The target is human Jerky protein homolog-like (JRKL). The site is a largely helical surface, flanked by loops, where acidic and hydrophobic side chains sit together.

Target sequence: LQPEQIYNADETGLFWKCLPSRISVIKGKCTVPGHKSIEERVTIMCCANATGLHKLKLCVVGKAKKPRSFKSTDTLNLPVSYFSQKGAWMDLSIFRQWFDKIFVPQVREYLRSKGLQEKAVLLLDNSPTHPNENVLRSDDGQIFAKYLPPNVASLIQPSDQGVIATMKRNYRAGLLQNNLEEGNDLKSFWKKLTLLDALYEIAMAWNLVKPVTISRAW

Starting nanobody: QLQLVESGGGLVQAGGSMRLSCAASGSIFSYYMGWHRQAPGKQRELVAAISGGSTLYDDSVKGRFTISRDNTKNTVYLQMNSLKVEDTAVYYCARLEWGSDYFDYWGQGTQVTVSS

In silico complex, binder last:
């Protein structure tokens, strides 16, 4: 397989209403005046190939119903793949849906556009939230997942802390830039912030992650 | 009261180029501005969006389309190069205001038709 045919995914929590001014990153919580610290979390899954030239839409799992793109009906795509889940956690069902309905088709389209065989592997860590390898394969078996042994995962898990940290930095920077442009104080700004705003900001933050940042993480 | 008016659409041959403009009657600074398109029989899809200095593109147009804006003219542009027949659609300009639960302003759309 070529590097374009090797993918990795990893997950992170995001407190999307958190702003940097009062955030304690050590505990994974934020404190913002007048805001409940842990109820505004989503799970984000990043997925890209080894070259970083194919970054899939972020997969976002939140408690809230999928945001409407239009007032009367939801006739528009979001800039992320959004799923609702009671605790805003990735689970077996959501992961399988994402794999079958999003990952496989988008990988086929990308590889086809590059003139490569439609063969790919998704390298994952072994997590209870991930389905069995047996069910994570395309109909023709050419696109499939492979779990990394724990002793190997630390050596070849490229989507981990470096890529995710860059994305989160970009997210916070984008929020601050928009706040400065509006002239609002941070308290007023975060009260206005909606899930839809956050989904657009994190999608832009993911887009800003350069291919070289991803390829170096391999 | 904010009005968005698209212009620049029309008929173009495959491989050609076209620039769409979206004139806003008010400020577009600090908002997510975007281009969406709807092909016959399909759902409206995001093509490109811009906020601050950041952009994003749908995979189908990356490398061919460029979104930009001129804040002094309150205008958003979509430069479309290397056009393909599958780019045929009605293109809509839209704005998402911070704090909104949905896109609150849409243009009426401009038709882009790419002939082979």
């Amino acid at each position: 397989l070529q590097p374009e045919q090797i993918y990795n995914a990893d997950e992170t929590g995001l407190f999307w209403k958190c702003l940097p001014s009062r955030i304690s990153v050590i505990k994974g919580k934020c404190t913002v005046p007048g805001h409940k610290s842990i109820e505004e979390r989503v799970t984000i899954m990043c997925c890209a190939n080894a070259t970083g030239l194919h970054k899939l839409k972020l997969c976002v799992v939140g408690k809230a119903k999928k945001p409407r793109s239009f007032k009367s009906t939801d006739t528009l795509n979001l800039p992320v793949s959004y799923f609702s889940q009671k605790g805003a956690w990735m689970d077996l069902s959501i992961f399988r849906q994402w794999f079958d309905k999003i990952f496989v088709p988008q990988v086929r389209e990308y590889l086809r556009s590059k003139g490569l065989q439609e063969k790919a592997v998704l390298l994952l860590d072994n997590s209870p939230t991930h389905p069995n390898e047996n069910v994570l394969r395309s109909d023709d078996g050419q696109i499939f997942a492979k779990y990394l042994p724990p002793n190997v995962a630390s050596l070849i898990q490229p989507s981990d802390q470096g890529v995710i940290a860059t994305m989160k930095r970009n997210y916070r920077a984008g929020l601050l830039q928009n706040n400065l442009e509006e002239g609002n104080d941070l308290k007023s700004f975060w009260k206005k912030l909606t899930l839809l705003d956050a989904l657009y900001e994190i999608a832009m933050a993911w887009n800003l992650v350069k291919p070289v940042t991803i390829s170096r993480a391999w | 009261q904010l009005q968005l008016v698209e212009s620049g659409g029309g008929l173009v041959q495959a491989g050609g180029s076209m620039r769409l403009s979206c004139a806003a009657s008010g400020s577009i600074f600090s908002y997510y501005m975007g281009w969406h398109r709807q092909a016959p029989g399909k759902q409206r899809e995001l093509v490109a969006a811009i906020s601050g200095g950041s952009t994003l593109y749908d995979d189908s147009v990356k490398g061919r389309f460029t979104i930009s804006r001129d804040n002094t003219k309150n205008t958003v542009y979509l430069q479309m190069n290397s056009l393909k027949v599958e780019d045929t659609a009605v293109y809509y300009c839209a704005r998402l205001e911070w704090g909104s639960d949905y896109f609150d302003y849409w243009g009426q759309g401009t038709q882009v038709t790419v002939s082979s």

All structures and binding changes here were computed from modelled interfaces, not measured. Residues are numbered sequentially along each chain, not by an antibody scheme.

The first mutant, A49W/L56I/S100E, was predicted to bind far less tightly than the start and was dropped. In CDR2, A49 had grazed target Y200 and M204, while L56 lay against target A203, M204 and N207. In CDR3, the backbone of S100 had hydrogen-bonded to target T194. The mutant could not be placed reliably. Tryptophan may have been too bulky at 49, but it was never tested alone.

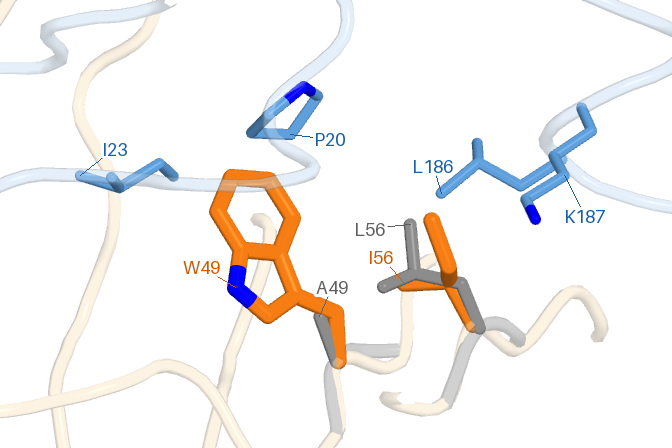
L56I and A49W near target P20, I23, L186 and K187, with the earlier binder superimposed, old side chains gray, new ones orange and target residues blue. The close-ups each come from a single predicted structure, whose polar contacts are dashed; the text goes by what most predictions agree on, which may be fewer bonds.

With F29H/E97Y/W98T, predicted binding fell sharply, so the start remained the running best. CDR1's F29 had touched target E181, and CDR3's E97 had brushed target D197. Binder W98 had nestled among target L175, N178, E182, F189, L193 and D197. No dependable pose emerged, though a small threonine would plausibly leave that pocket underfilled.

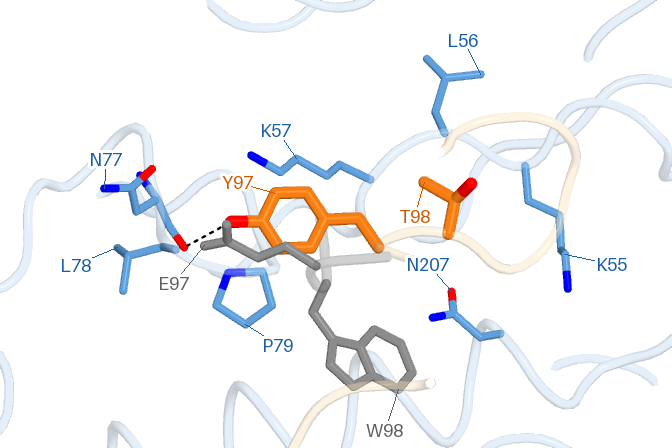
W98T and E97Y near target K55, N77, P79 and N207, with the earlier binder superimposed.

S54R/Y102T/F103Y came out as strongly affinity-enhancing in the model and became the running best. Arginine at CDR2 position 54 kept serine's contact with target M204, reached target L208 and formed a salt bridge with target E201. Its long, positively tipped chain suits a greasy patch beside an acid.

In CDR3, Y103 traded phenylalanine's backbone bond with target S69 for hydrogen bonds to target Y200 and the N77 backbone. T102 gave up most of tyrosine's contact with the target's S69–K71 loop, while framework H36, E45 and L46 engaged target L76 and N77. The three mutations arrived together, so none can claim the gain alone.

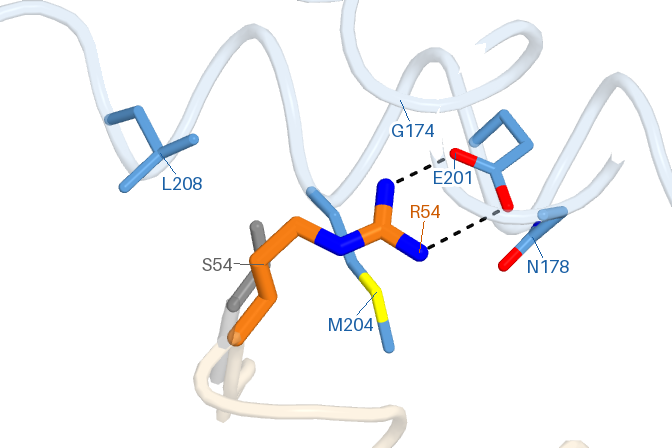
S54R with target G174, N178, E201, M204 and L208.

Carrying Y31N/L56Y/Y103F, the binder was expected to bind about as before, and the mutant was not kept. CDR1 position 31 had no lasting contact either way. Y56 retained leucine's contacts with target P79 and A203 but lost M204. Without its hydroxyl, residue 103 lost its hydrogen bonds and leaned on target S69 and L196. New bonds elsewhere, including binder S30 to target E182, may have compensated.

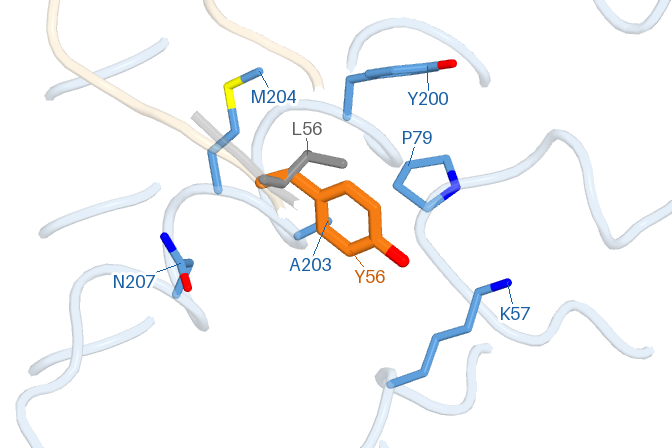
L56Y with target P79, A203 and M204.

Per the model, I28F/L56Y probably left recognition intact, and the running best stood. CDR1 position 28 made no steady contact with either side chain. Y56 touched only target P79, shedding A203 and M204, which suggests those leucine contacts were dispensable.

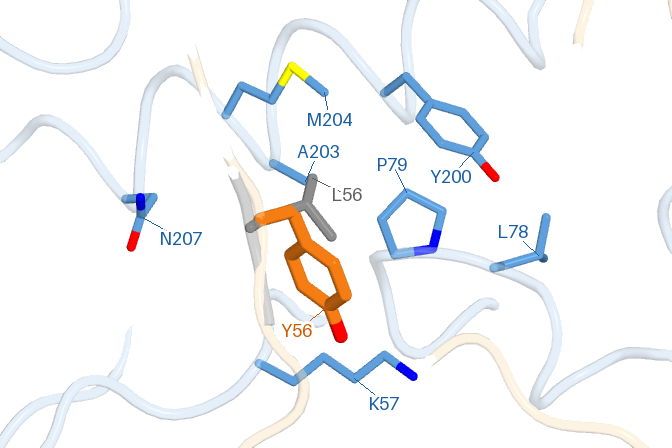
L56Y amid target L78, P79, A203 and M204.

F29S/L56Y, compared with the running best, produced slightly tighter predicted binding and was carried forward. Serine at 29 lost the contact with target E181, and Y56 again rested only on target P79. Binder Y32 picked up target D197, and binder R54 reached target G174. Removing a greasy ring from beside an acid might have helped, but the contacts offered no clear explanation.

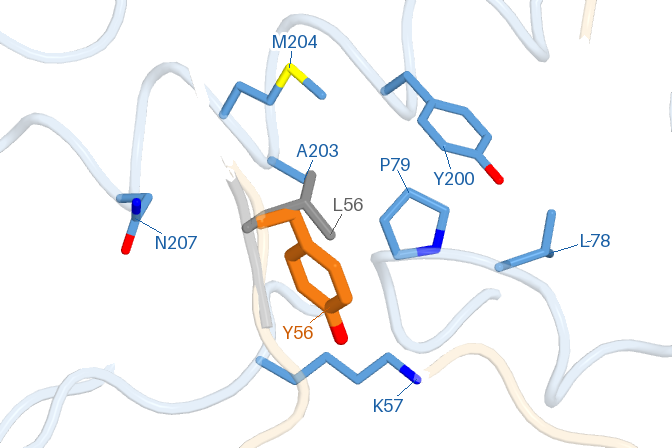
L56Y alongside target K57, P79, Y200 and M204.

Following S30H/A49T/W98L/G99K/Y103W, the binder was predicted to bind far less tightly, and the mutations were discarded. Binder S30 had skimmed target E181, while A49 and Y103 had met target Y200. Binder W98 had filled its pocket, and the G99 backbone had bonded to target D197. With no trustworthy pose, the cause was uncertain. Losing the ring at 98 or glycine's flexibility at 99 could have disrupted CDR3.

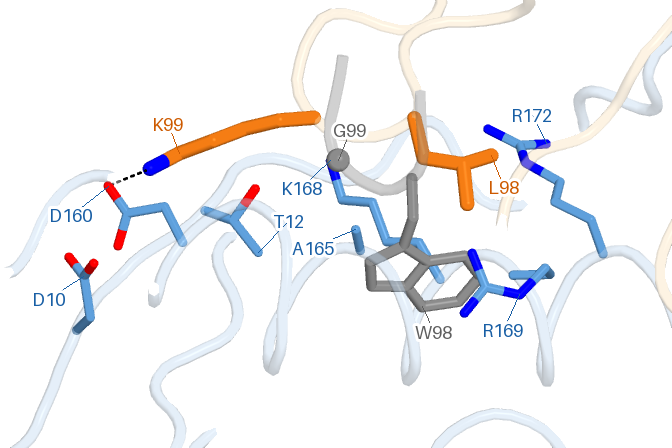
W98L and G99K near target D160, K168, R169 and R172, with the earlier binder superimposed.

With S29F/Y31N/T102E, computed binding stayed put, as did the running best. F29 regained target E181, and N31 found no steady partner. Where T102 had only brushed target S69 and L196, glutamate formed a salt bridge with target R68. Exposed charge pairs often gain little over contact with water, and binder W98 also lost its contact with target N178.

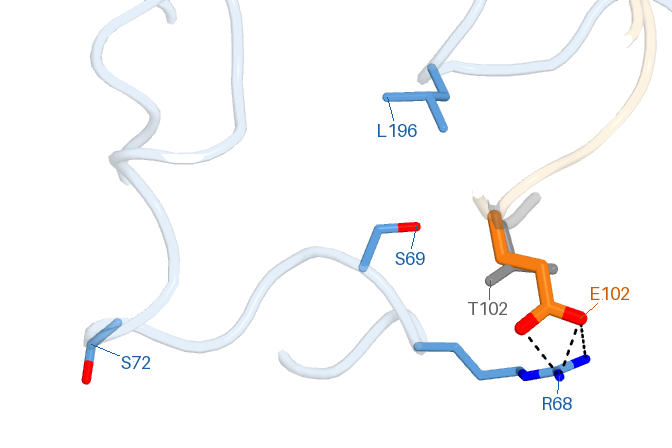
T102E with target R68, S69, S72 and L196.

S29F/Y31N was modelled as affinity-neutral and set aside. F29 again met target E181, N31 grazed target E182, and binder W98 again lost target N178. This mutant differed from the previous one only at 102, so the glutamate there had apparently added little.

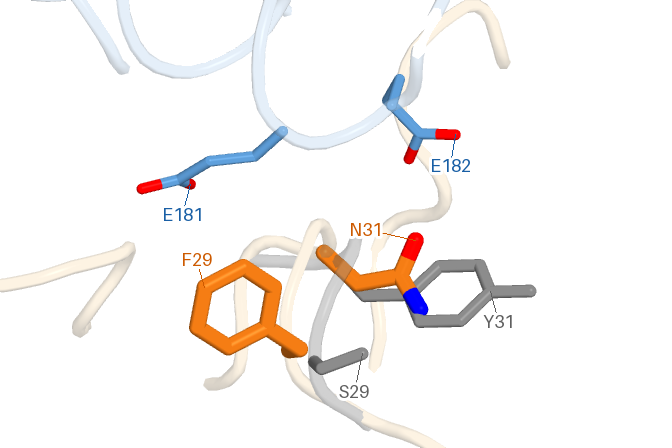
S29F and Y31N with target E181 and E182.

Bearing Y32I/G52Q/L96M/E97L/T102L, the binder was expected to bind much less readily and was not retained. CDR1's Y32 had hydrogen-bonded to target N178 and E201 while lying against D197 and Y200. CDR3's L96 had covered target L196 and Y200, and the other three positions had made little or no contact. The model found no convincing placement. Losing Y32 is a plausible cause, since isoleucine has neither ring nor hydroxyl, but any of the five could have contributed.

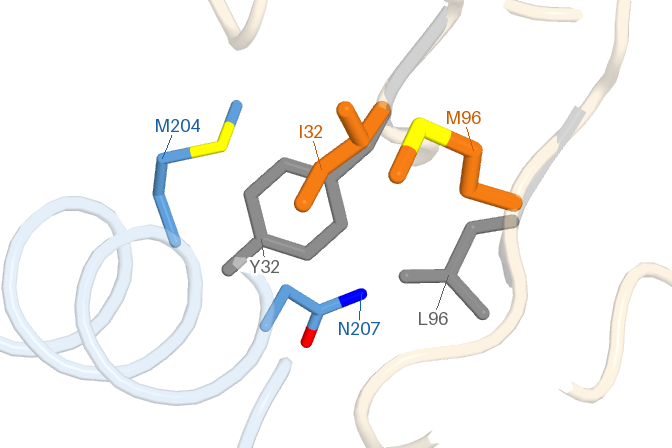
Y32I and L96M near target M204 and N207, with the earlier binder superimposed.

Per the model, Y31N/E97P/W98F/S100R/T102D probably enhanced recognition slightly, and it became the running best. F98 kept tryptophan's contacts with target N178, F189, L193 and D197 and added E182 and K192, so a smaller aromatic ring appeared to fit. R100 preserved the backbone bond to target T194, D102 settled against target S69, and N31 stayed free. P97, like the glutamate before it, only brushed target D197. Proline may have stiffened the loop or eased repulsion from that acid, though no mutation was isolated.

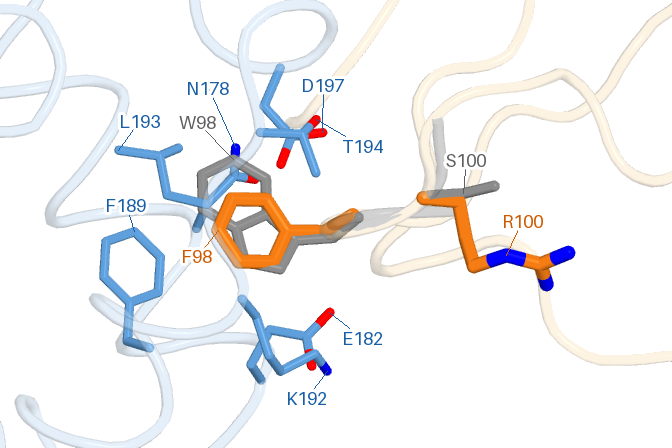
W98F and S100R with target E182, F189, K192, L193, T194 and D197.

L96V/F98Y/D102A produced predicted binding equivalent to the running best and was not adopted. V96 still reached target L196 and Y200, while A102 loosened the contact with target S69. Y98 hydrogen-bonded to the target F189 backbone but lost N178 and E182, and binder R100 lost its bond to target T194. Gains and losses seemingly cancelled.

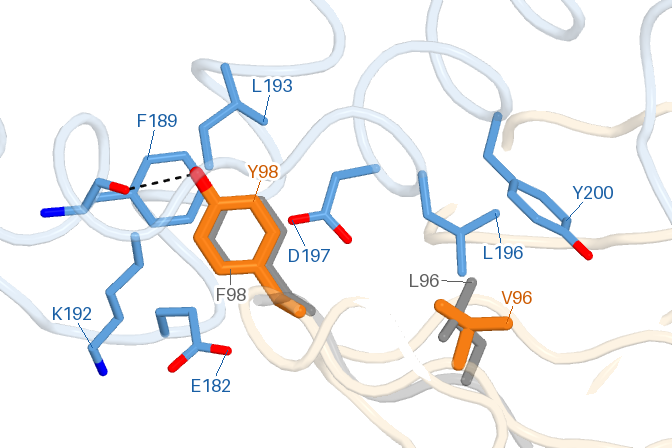
F98Y and L96V with target F189, L193, L196 and Y200.

Following I28F/L96V/D102A, the binder was predicted to bind about as tightly as the running best, which stayed in place. F28 found no steady partner, V96 kept target L196 but lost Y200, and A102 only skimmed target S69 and L196. New contacts from binder D101 to target P67 and T194 may have offset the thinner packing.

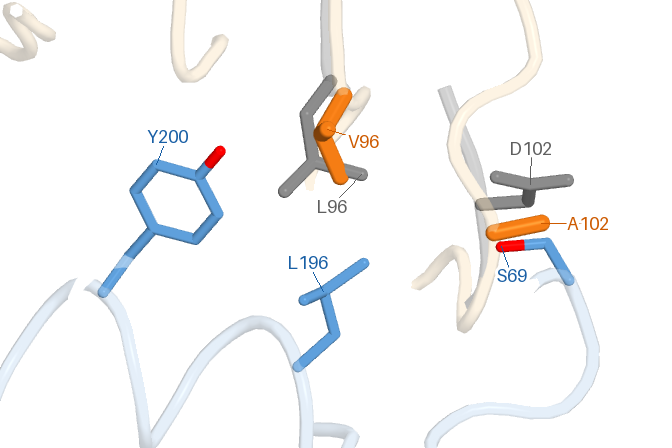
L96V and D102A with target S69, L196 and Y200.

With N31R/L96V/D102A, modelled binding went down slightly, and the mutant was dropped. Unlike the idle asparagine, R31 formed salt bridges with target E181 and E182 and bonded to the N178 backbone. However, neighbouring binder Y32 lost its hydrogen bonds to target N178 and E201, bonding to Y200 instead. V96 again lost target Y200, and A102 left target S69. Those two mutations had appeared in neutral mutants, so R31 disturbing Y32 is a reasonable inference.

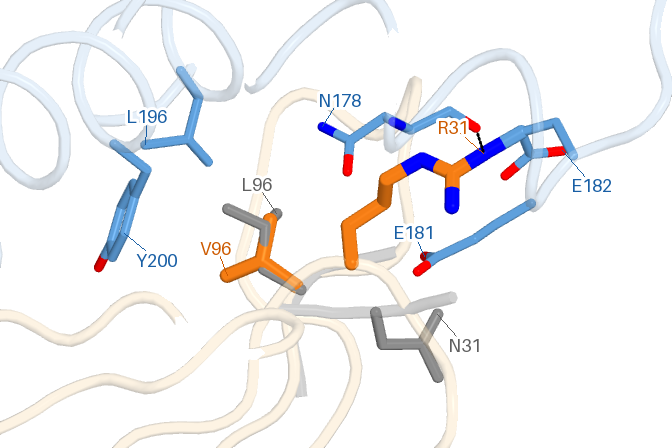
N31R and L96V with target N178, E181, E182, L196 and Y200.

The best design overall was F29S/Y31N/S54R/L56Y/E97P/W98F/S100R/Y102D/F103Y, predicted to bind far better than the start.

Final sequence: QLQLVESGGGLVQAGGSMRLSCAASGSISSNYMGWHRQAPGKQRELVAAISGGRTYYDDSVKGRFTISRDNTKNTVYLQMNSLKVEDTAVYYCARLPFGRDDYDYWGQGTQVTVSS

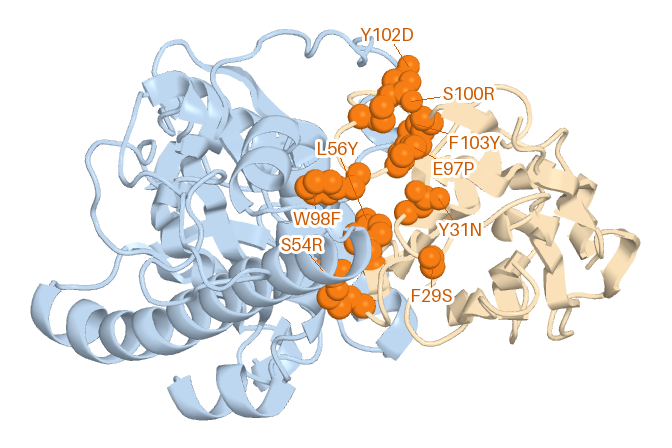
The whole final complex, with the target pale blue, the binder pale orange and side chains that differ from the start as orange spheres.

For this target, the predictions favored a binder gripping the helix that carries target D197, Y200, E201 and M204. On the binder, that meant a hydrogen-bonding tyrosine at 32, leucine or valine at 96, and an aromatic ring at 98 against target F189 and L193. Backbone bonds from binder 99 and 100 and framework contacts with target L76 and N77 completed the grip. Arginine at 54 and tyrosine at 103 came with the largest predicted gain, although phenylalanine at 103 was tolerated and 102 accepted several side chains.

The predictions argued against a non-aromatic residue at binder 98, replacing Y32 or G99, or enlarging A49, though each was tried only alongside other mutations. Extra salt bridges at the rim brought no predicted benefit, and preserving the central hydrogen bonds appeared to matter more.